# Antibody Fv design against a Lactobacillaceae MerR-family transcriptional regulator

The target is a MerR-family transcriptional regulator from Lactobacillaceae.

Target sequence: MKRIKAIAAELNISADTIRYYEKIGALPAIPRDKNGIRYFDQQTIQWIIFVKNLKDAGVALSAIAEYVELAEDGDNTIPDRKNILINQRAKTVAKIKSLQKTLDVIDKKIENYDLISRDLR

Starting Fv, numbered sequentially along each chain: VH: EVQLVESGGGLVQPKGSLKLSCAASGFTFSDKDMNWVRQAPGKGLEWVARIENKRDNYATYYADSVKDRFTISRDDSQSMLYLQMNNLKTEDTAMYYCVRAGRSGKYGILGGLLAYWGQGTLVTVSA VL: DIQMTQSTSSLSASLGDRVTISCRASQDISNNLNWYQQKPDGTVKVLIYYADNLRSGVPSRFSGSGSGTDYSLTISNLEQEDIATYFCQQYKELPFTFGGGTKLEIK

Predicted complex (target, then binder):
């Protein structure tokens, strides 16, 4: 079993971030051996990858923590977990739309300056 | 589904003792921090005590108003939470709620959240 | 101890209204603030955690805001089932403490 430093390097995430995510509940509790040292089985690695991907995509740590809580409560929470992801999808769609509007404003400004420059010639 | 069912409330005289129980189901009890919260008749909510999960070594915390008189404990094998109340006072009269905390430690994102509440059990302390 | 104050103990509003409930902490609590709903039958559930995060399963007409010492719960488009008492709670430090509650009635 690999230790936290090896896993952090492999997944391109700091060991401190993994410890922090576990502490605040954004990861399930990481198993420990008889000496109290964290070990990283395949399920734990998949959880870290999942959480990292959501965080990199801009998902709030609070939503991730709720998802982890529901996952630990068993399969009867699958509808609630799905609703968390649906809500995050809607927030992401709204952010994409807002960024597109900003890009349109910038494009218009650039176009206007192109027209002004041509007139001075 | 998460269920918390309190029992053991009743009428008791001042300086008496009472032990409350809470039967928990629908979740892995040993993974969760547990709390007692009380509400005096017609009054607001007051946090009473907290016991952390197995991974956090069952650390316990008490409100000053009950410290040294009340003892929170748990039996993870039976999914039971307890509150031993000694030297009871009339101001301890309240509805007592068993409350499951949100995930993580008390200062994490969900750790200070009082996430699931039972129906309560009434304790009346009267001479 | 950190004292939590809800200056309004009772509110009356009409269906469809927007209602705002205020909560003030005696010191900075750094958004370590939750909101709870207690129905008339005594049932308590969480609405908002960490100042502004909507708990899963809670209707989107509920929202939280604020920072530092001043926090608010807003209910838009008030419905009959929103008749309840609303409590804020800090978890910056132990003991966890609650506001005195704000009872919401629909006229």
């Amino acid at each position: 079993m690999k230790r936290i430093k090896a896993i952090a390097a492999e997944l391109n995430i700091s060991a401190d971030t993994i410890r922090y995510y576990e502490k605040i509940g954004a990861l399930p509790a990481i198993p420990r051996d008889k000496n109290g040292i964290r070990y990283f089985d395949q399920q734990t690695i998949q959880w870290i990858i999942f959480v990292k991907n959501l965080k990199d995509a801009g998902v709030a740590l609070s939503a991730i923590a709720e998802y982890v809580e529901l996952a630990e409560d068993g399969d009867n929470t699958i509808p609630d977990r799905k609703n968390i992801l649906i809500n995050q999808r809607a927030k992401t769609v709204a952010k994409i739309k807002s960024l597109q509007k900003t890009l349109d404003v910038i494009d218009k400004k650039i176009e206007n300056y192109d027209l002004i420059s041509r007139d001075l010639r | 589904e998460v269920q918390l069912v309190e029992s053991g409330g009743g009428l008791v005289q001042p300086k008496g003792s009472l032990k409350l129980s809470c039967a928990a189901s629908g979740f892995t009890f040993s993974d969760k921090d547990m709390n007692w919260v009380r509400q005096a008749p017609g009054k607001g909510l007051e946090w009473v005590a907290r016991i952390e999960n197995k991974r956090d070594n069952y650390a316990t915390y008490y409100a000053d108003s009950v410290k040294d008189r009340f003892t929170i404990s748990r039996d993870d094998s039976q999914s039971m939470l307890y509150l031993q109340m000694n030297n009871l006072k009339t101001e301890d009269t309240a509805m007592y709620y068993c409350v499951r905390a949100g995930r993580s430690g008390k200062y994490g994102i969900l750790g200070g959240l009082l996430a699931y509440w039972g129906q309560g059990t009434l304790v009346t302390v009267s001479a | 101890d950190i004292q939590m104050t809800q200056s309004t103990s009772s509110l009356s509003a009409s269906l469809g209204d927007r209602v705002t409930i205020s909560c003030r902490a005696s010191q900075d609590i750094s958004n370590n603030l939750n909101w709870y709903q207690q129905k008339p039958d005594g049932t308590v559930k969480v609405l908002i955690y960490y100042a502004d995060n909507l708990r899963s399963g809670v209707p989107s007409r509920f929202s939280g805001s604020g920072s530092g010492t001043d926090y608010s719960l807003t209910i838009s488009n008030l419905e009959q089932e929103d008749i309840a008492t609303y409590f804020c709670q800090q978890y910056k430090e132990l003991p966890f403490t609650f506001g005195g509650g704000t009872k919401l009635e629909i006229k």

All structures and changes in binding described here are predicted, not measured.

## Heavy-chain Leu110 to Met; light-chain Tyr49 to Asn

Given these edits, the mutant is expected to bind less well than the starting design, which remains the baseline. There, Leu110 in CDR-H3 rests against target Ala65, Glu66 and Glu69, while framework Tyr49 hydrogen-bonds to target Glu66 and the Ser62 backbone. The mutant cannot be placed reliably, so the fate of these contacts is unknown.

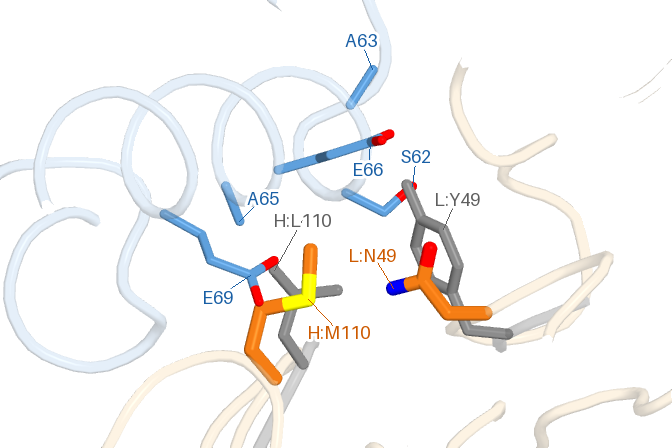
Heavy-chain Leu110 to Met and light-chain Tyr49 to Asn, with old side chains gray, new ones orange, and target residues including Ser62, Ala65 and Glu66 blue. The close-ups each come from a single predicted structure, whose polar contacts are dashed; only those that persist from model to model count as bonds in the text.

## Light-chain Tyr49 to Ala and Ser56 to Arg

The Ala49/Arg56 mutant is predicted to bind worse. In the baseline, Ser56 in CDR-L2 touches target Ile84 and hydrogen-bonds through its backbone to Glu66. Arginine may crowd that site, and alanine lacks Tyr49's ring and hydroxyl, but no dependable structure separates these effects.

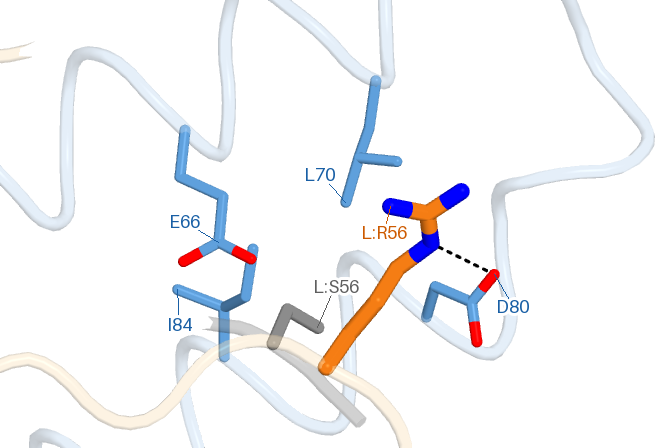
Light-chain Ser56 to Arg, with target Glu66, Leu70, Asp80 and Ile84.

## Heavy-chain Tyr116 to Thr; light-chain Tyr49 to Asn

Predicted binding with Thr116 and Asn49 worsens. Tyr116, at the end of CDR-H3, only grazes target Leu70 and Asp73. Two aromatic rings go at once and the new placement is uncertain, so neither edit can be singled out.

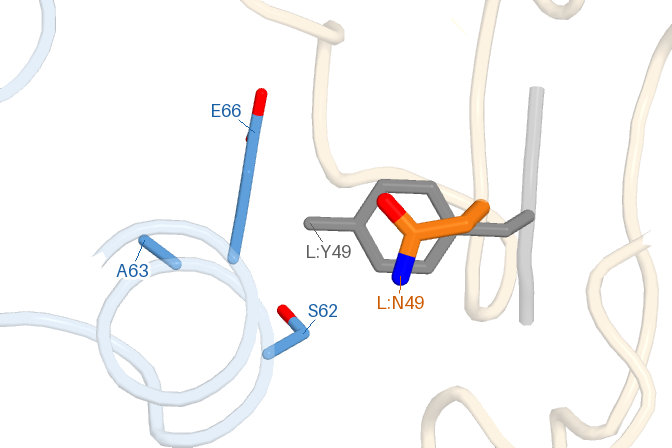
Light-chain Tyr49 to Asn, with target Ser62, Ala63 and Glu66.

## Light-chain Tyr50 to Thr and Tyr91 to Asp

Given Thr50 and Asp91, the mutant is expected to surpass the baseline in binding, and both edits carry forward. Neither tyrosine contacts the target steadily, nor does Asp91, but Thr50 now meets target Ser62.

Light-chain Tyr49 gains contact with target Ala63, and light-chain Ser56 with target Asp80. In exchange, Tyr49 loses its bond to the target Ser62 backbone, heavy-chain Ser104 its bond to target Ile24, and heavy-chain Leu110 its contact with target Glu69. The smaller side chains may let the light chain settle differently.

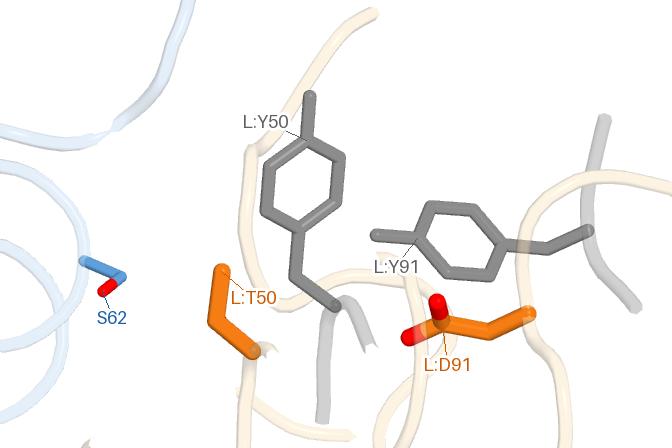
Light-chain Tyr50 to Thr and Tyr91 to Asp, with target Ser62.

## Heavy-chain Tyr107 to Phe; light-chain Asn31 to Asp and Thr50 to Tyr

This mutant is predicted to bind far worse. In the baseline, Tyr107 lies against target Lys23 and Thr50 against target Ser62, while Asn31 has no stable contact. Restoring bulk at position 50 may undo the light chain's fit, though no reliable structure confirms this.

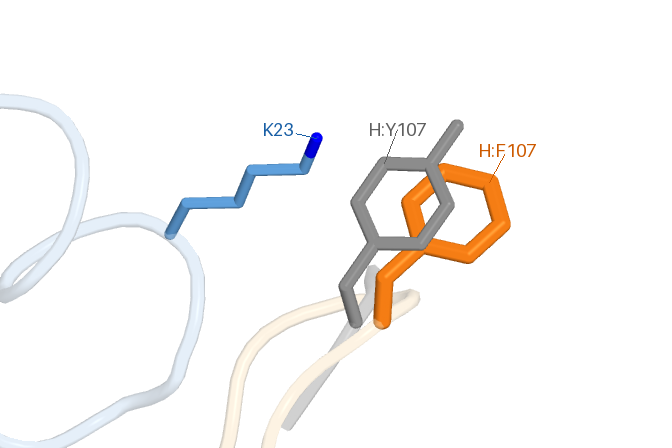
Heavy-chain Tyr107 to Phe, with target Lys23.

## Heavy-chain Arg100 to Tyr and Gly102 to Glu

Computed binding with Tyr100 and Glu102 worsens sharply. Arg100 forms salt bridges with target Glu69 and Asp73, and Gly102 brushes the same Glu69. The mutant's placement is unresolved, but removing a positive charge and adding a negative one probably suits this acidic helix poorly.

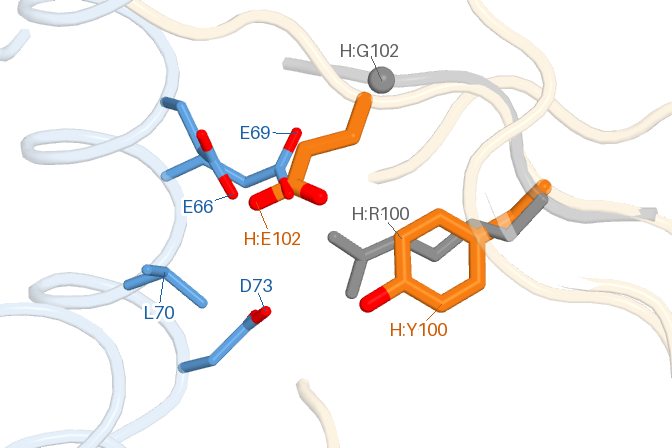
Heavy-chain Arg100 to Tyr and Gly102 to Glu, overlaid on the baseline pose with target Glu66, Glu69 and Asp73.

## Heavy-chain Gly102 to Arg, Arg103 to Asn and Tyr107 to Trp; light-chain Asn53 to Glu

Given these four edits, binding is expected to fall far short of the baseline. Arg103 pairs with target Glu72 and hydrogen-bonds to the Gly25 and Leu27 backbones, while light-chain Asn53 bonds to target Ser62. Asn103 cannot keep the salt bridge, and Glu53 brings negative charge toward an acidic surface. With no trustworthy structure, added bulk at 102 and 107 is also suspect.

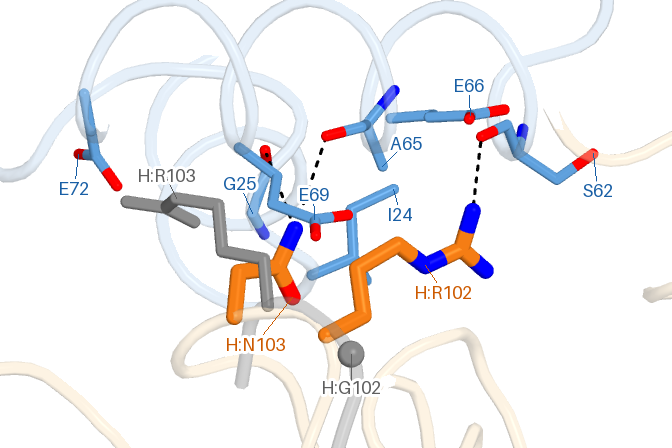
Heavy-chain Arg103 to Asn and Gly102 to Arg, with target Gly25, Glu69 and Glu72.

## Heavy-chain Tyr107 to Ala; light-chain Thr50 to Tyr

The Ala107/Tyr50 mutant is modelled as binding worse. Alanine gives up the contact with target Lys23, whereas Tyr50 still touches target Ser62. Packing is also lost between heavy-chain Arg103 and target Glu72, and between light-chain Tyr49 and target Ala63. The sparser interface may explain the decline.

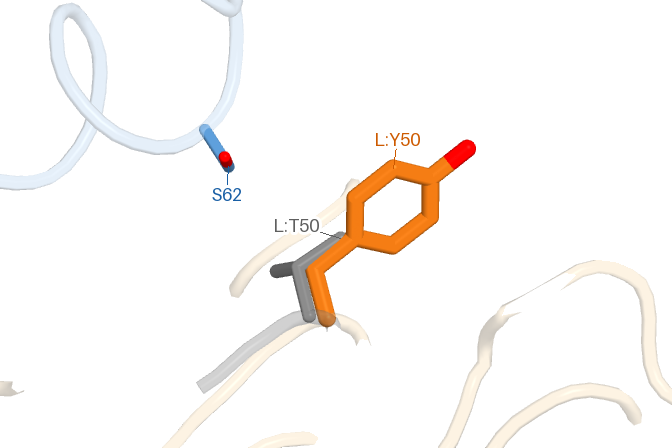
Light-chain Thr50 to Tyr, with target Ser62.

## Heavy-chain Arg103 to Lys and Leu110 to Gln; light-chain Asn53 to Met

Predicted binding with Lys103, Gln110 and Met53 improves, making this mutant the baseline. Lysine keeps the salt bridge to target Glu72 but drops the bonds to Gly25 and Leu27. Gln110 lies against target Ile24, whereas leucine met Ser62, Ala65 and Glu66. Met53 exchanges a hydrogen bond to target Ser62 for packing against Ser62 and Ala63.

Elsewhere in the heavy chain, Tyr116 gains a hydrogen bond to target Glu69, and Tyr107 shifts from target Lys23 to Tyr20. The rearrangement seems to outweigh its costs: heavy-chain Ile109 loses contacts with target Ile24 and Leu61, and heavy-chain Arg55 approaches the like-charged target Arg32.

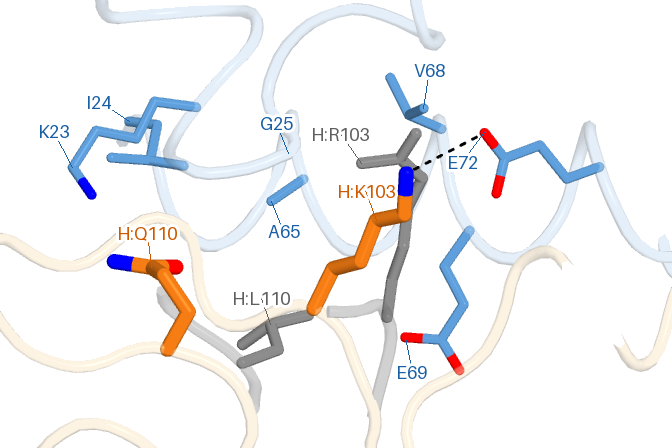
Heavy-chain Arg103 to Lys and Leu110 to Gln, with target Ile24, Ala65, Glu69 and Glu72.

## Heavy-chain Lys32 to Phe and Tyr107 to Phe; light-chain Tyr49 to Ser

Given these edits, the mutant is expected to bind far less well than the baseline. Phe32 cannot replace the CDR-H1 lysine's salt bridge to target Glu72, a plausible cost. Tyr107 also loses its hydroxyl and Tyr49 its ring, and the uncertain placement leaves the cause open.

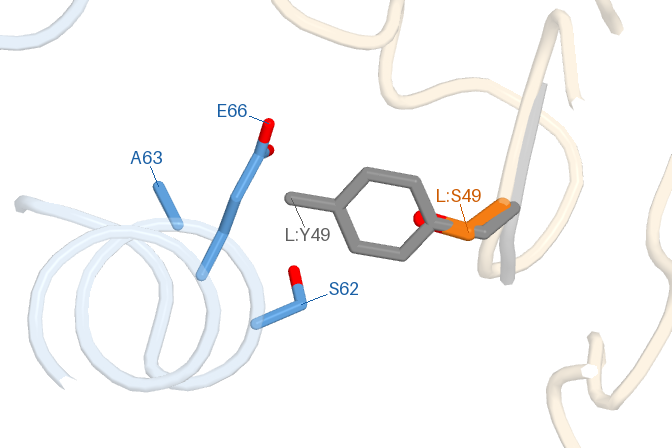
Light-chain Tyr49 to Ser, overlaid on the baseline pose with target Ser62, Ala63 and Glu66.

## Heavy-chain Tyr107 to Phe and Gln110 to Asn; light-chain Tyr49 to Phe and Ser56 to Phe

This mutant is computed to bind far worse. Tyr49 and Ser56 both offer hydroxyls to target Glu66 in the baseline, which phenylalanine cannot do. That loss may matter, as may the edits facing target Tyr20 and Ile24, but no credible pose emerges to distinguish them.

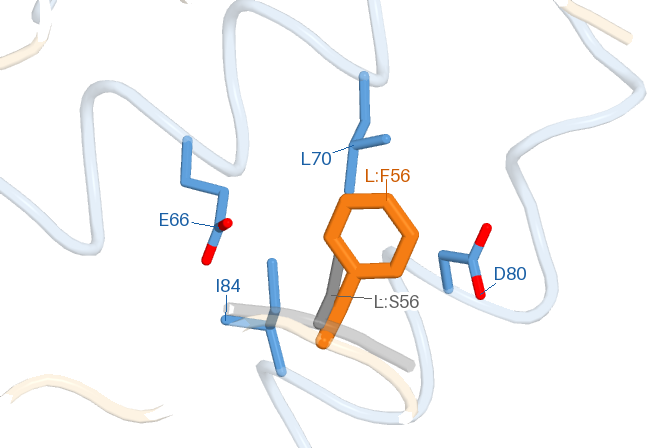
Light-chain Ser56 to Phe, with target Glu66, Asp80 and Ile84.

## Heavy-chain Lys103 to Arg and Gln110 to Leu

Predicted binding with these two reversions worsens. Arg103 regains the target Leu27 backbone, Leu110 returns to target Ala65 and Glu66, and heavy-chain Ile109 recovers target Ile24 and Leu61. However, heavy-chain Tyr107 and Tyr116 stop packing against target Tyr20 and Glu69, respectively. Since light-chain Met53 stays, the comparison favors Lys103 and Gln110 as a pair.

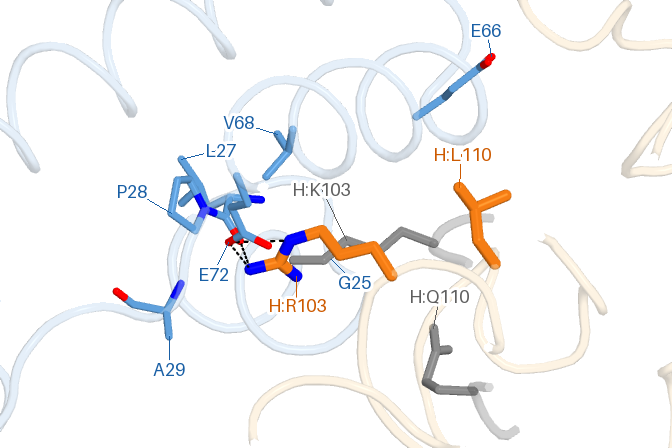
Heavy-chain Lys103 to Arg and Gln110 to Leu, with target Gly25, Leu27, Glu66 and Glu72.

## Heavy-chain Ser104 to Leu; light-chain Leu54 to Tyr

Given Leu104 and Tyr54, binding is expected to fall far below the baseline. Ser104 only skims target Ser62 and Ala65, as Leu54 does target Glu66. Such faint contacts do not explain the loss, and the mutant has no reliable placement. Larger side chains may disturb the loops.

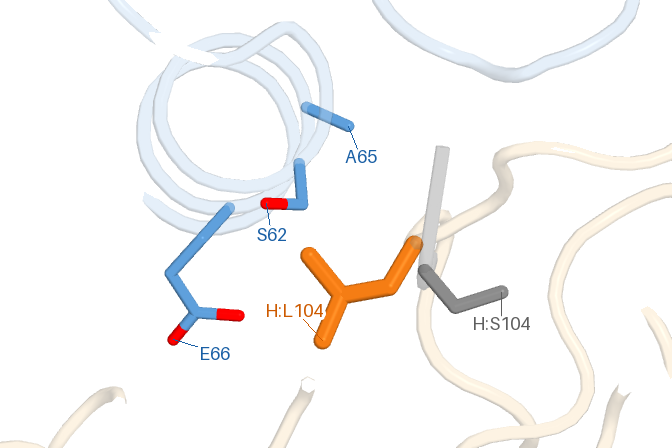
Heavy-chain Ser104 to Leu, with target Ser62, Ala65 and Glu66.

## Heavy-chain Lys103 to Arg, Ser104 to Ala and Gln110 to Ile

This mutant is predicted to bind worse. Arg103 retains the bridge to target Glu72, Ala104 grazes target Ile24, and Ile110 meets target Lys23 and Ile24. Heavy-chain Tyr116 again loses its packing against target Glu69, which may contribute to the decline.

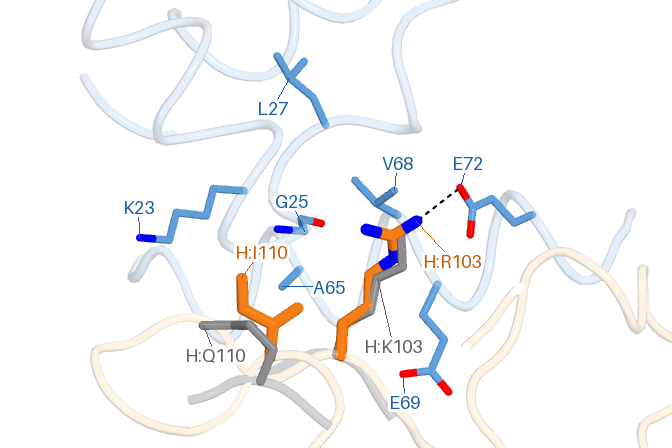
Heavy-chain Lys103 to Arg and Gln110 to Ile, with target Lys23, Gly25, Glu69 and Glu72.

## Heavy-chain Arg55 to His; light-chain Tyr49 to Asp and Met53 to Leu

Modelled binding with His55, Asp49 and Leu53 worsens greatly. In CDR-H2, histidine removes the like-charge pairing with target Arg32 but hardly reaches Ala29. Leu53 keeps only target Ser62. Asp49 loses tyrosine's hydrogen bonds, and light-chain Ser56 loses its side-chain bond to target Glu66. Repulsion between Asp49 and that glutamate is one plausible cause.

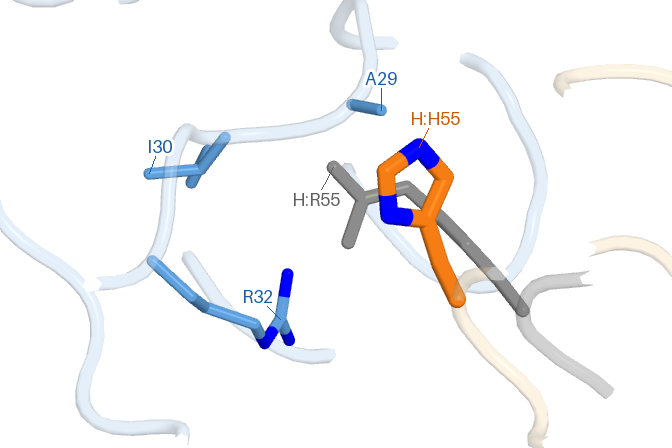
Heavy-chain Arg55 to His, with target Ala29, Ile30 and Arg32.

## Light-chain Tyr49, Met53, Ser56 and Glu93, each to Asn

Given four asparagines, the mutant is expected to bind better than the baseline, and replaces it. Asn49 only brushes target Ser62, so tyrosine is dispensable in this setting. Asn53 now hydrogen-bonds to target Glu66, perhaps compensating. Asn56 keeps the backbone bond to target Glu66 and trades serine's side-chain bond for one to Asp80.

Position 93 has no steady contact before or after, though removing its charge may help against an acidic surface. Heavy-chain Lys103 and Gln110 also gain contacts with target Val68 and Lys23, respectively.

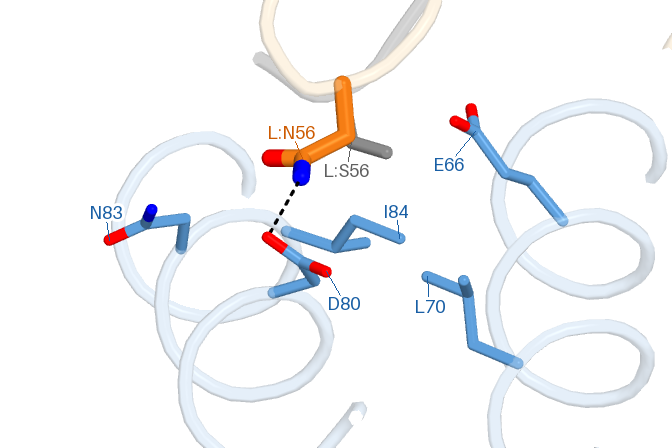
Light-chain Ser56 to Asn, with target Glu66, Asp80 and Ile84.

## Heavy-chain Gly105 to Asn and Tyr116 to Ile; light-chain Arg55 to Lys

This mutant is predicted to bind far worse. In the baseline, Gly105 bonds backbone to backbone with target Ile24, Tyr116 hydrogen-bonds to target Glu69, and light-chain Arg55 bridges target Glu66 and Glu69. Asparagine may strain the loop, isoleucine lacks a hydroxyl, and lysine may span two carboxylates less well. No dependable structure tests these ideas.

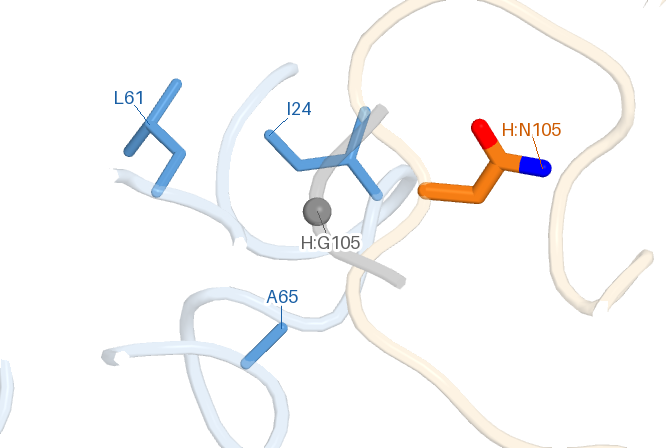
Heavy-chain Gly105 to Asn, overlaid on the baseline pose with target Ile24, Leu61 and Ala65.

## The accumulated edits

The best design carries heavy-chain Arg103 to Lys and Leu110 to Gln, with light-chain Tyr49 to Asn, Tyr50 to Thr, Ser56 to Asn, Tyr91 to Asp and Glu93 to Asn. It is predicted to bind far better than the start, with moderate confidence in the interface.

Final Fv: VH: EVQLVESGGGLVQPKGSLKLSCAASGFTFSDKDMNWVRQAPGKGLEWVARIENKRDNYATYYADSVKDRFTISRDDSQSMLYLQMNNLKTEDTAMYYCVRAGKSGKYGIQGGLLAYWGQGTLVTVSA VL: DIQMTQSTSSLSASLGDRVTISCRASQDISNNLNWYQQKPDGTVKVLINTADNLRNGVPSRFSGSGSGTDYSLTISNLEQEDIATYFCQQDKNLPFTFGGGTKLEIK

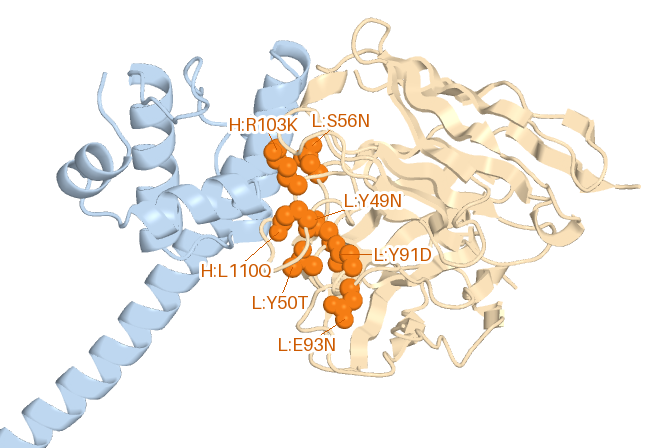
The final complex, with the target pale blue, the binder pale orange and side chains that differ from the start as orange spheres.

The predictions favor positive charges facing target Glu66, Glu69, Glu72 and Asp73, supplied by heavy-chain Lys32, Arg100 and Lys103 and light-chain Arg55. Around these they favor neutral hydrogen-bond donors: heavy-chain Tyr116 for target Glu69, and light-chain Asn53 and Asn56 for target Glu66 and Asp80. Target Tyr20, Lys23 and Ile24 are best met by heavy-chain Gly105, aromatic Tyr107 and polar Gln110, and target Ser62 by the small light-chain Thr50.

Because every mutant combines edits, these preferences are inferences. The predictions argue against removing the salt bridges, placing acids directly beside the acidic helix, stripping donors from around target Glu66 without replacement, and adding large side chains at heavy-chain 102 or 104 or light-chain 50, 54 or 56.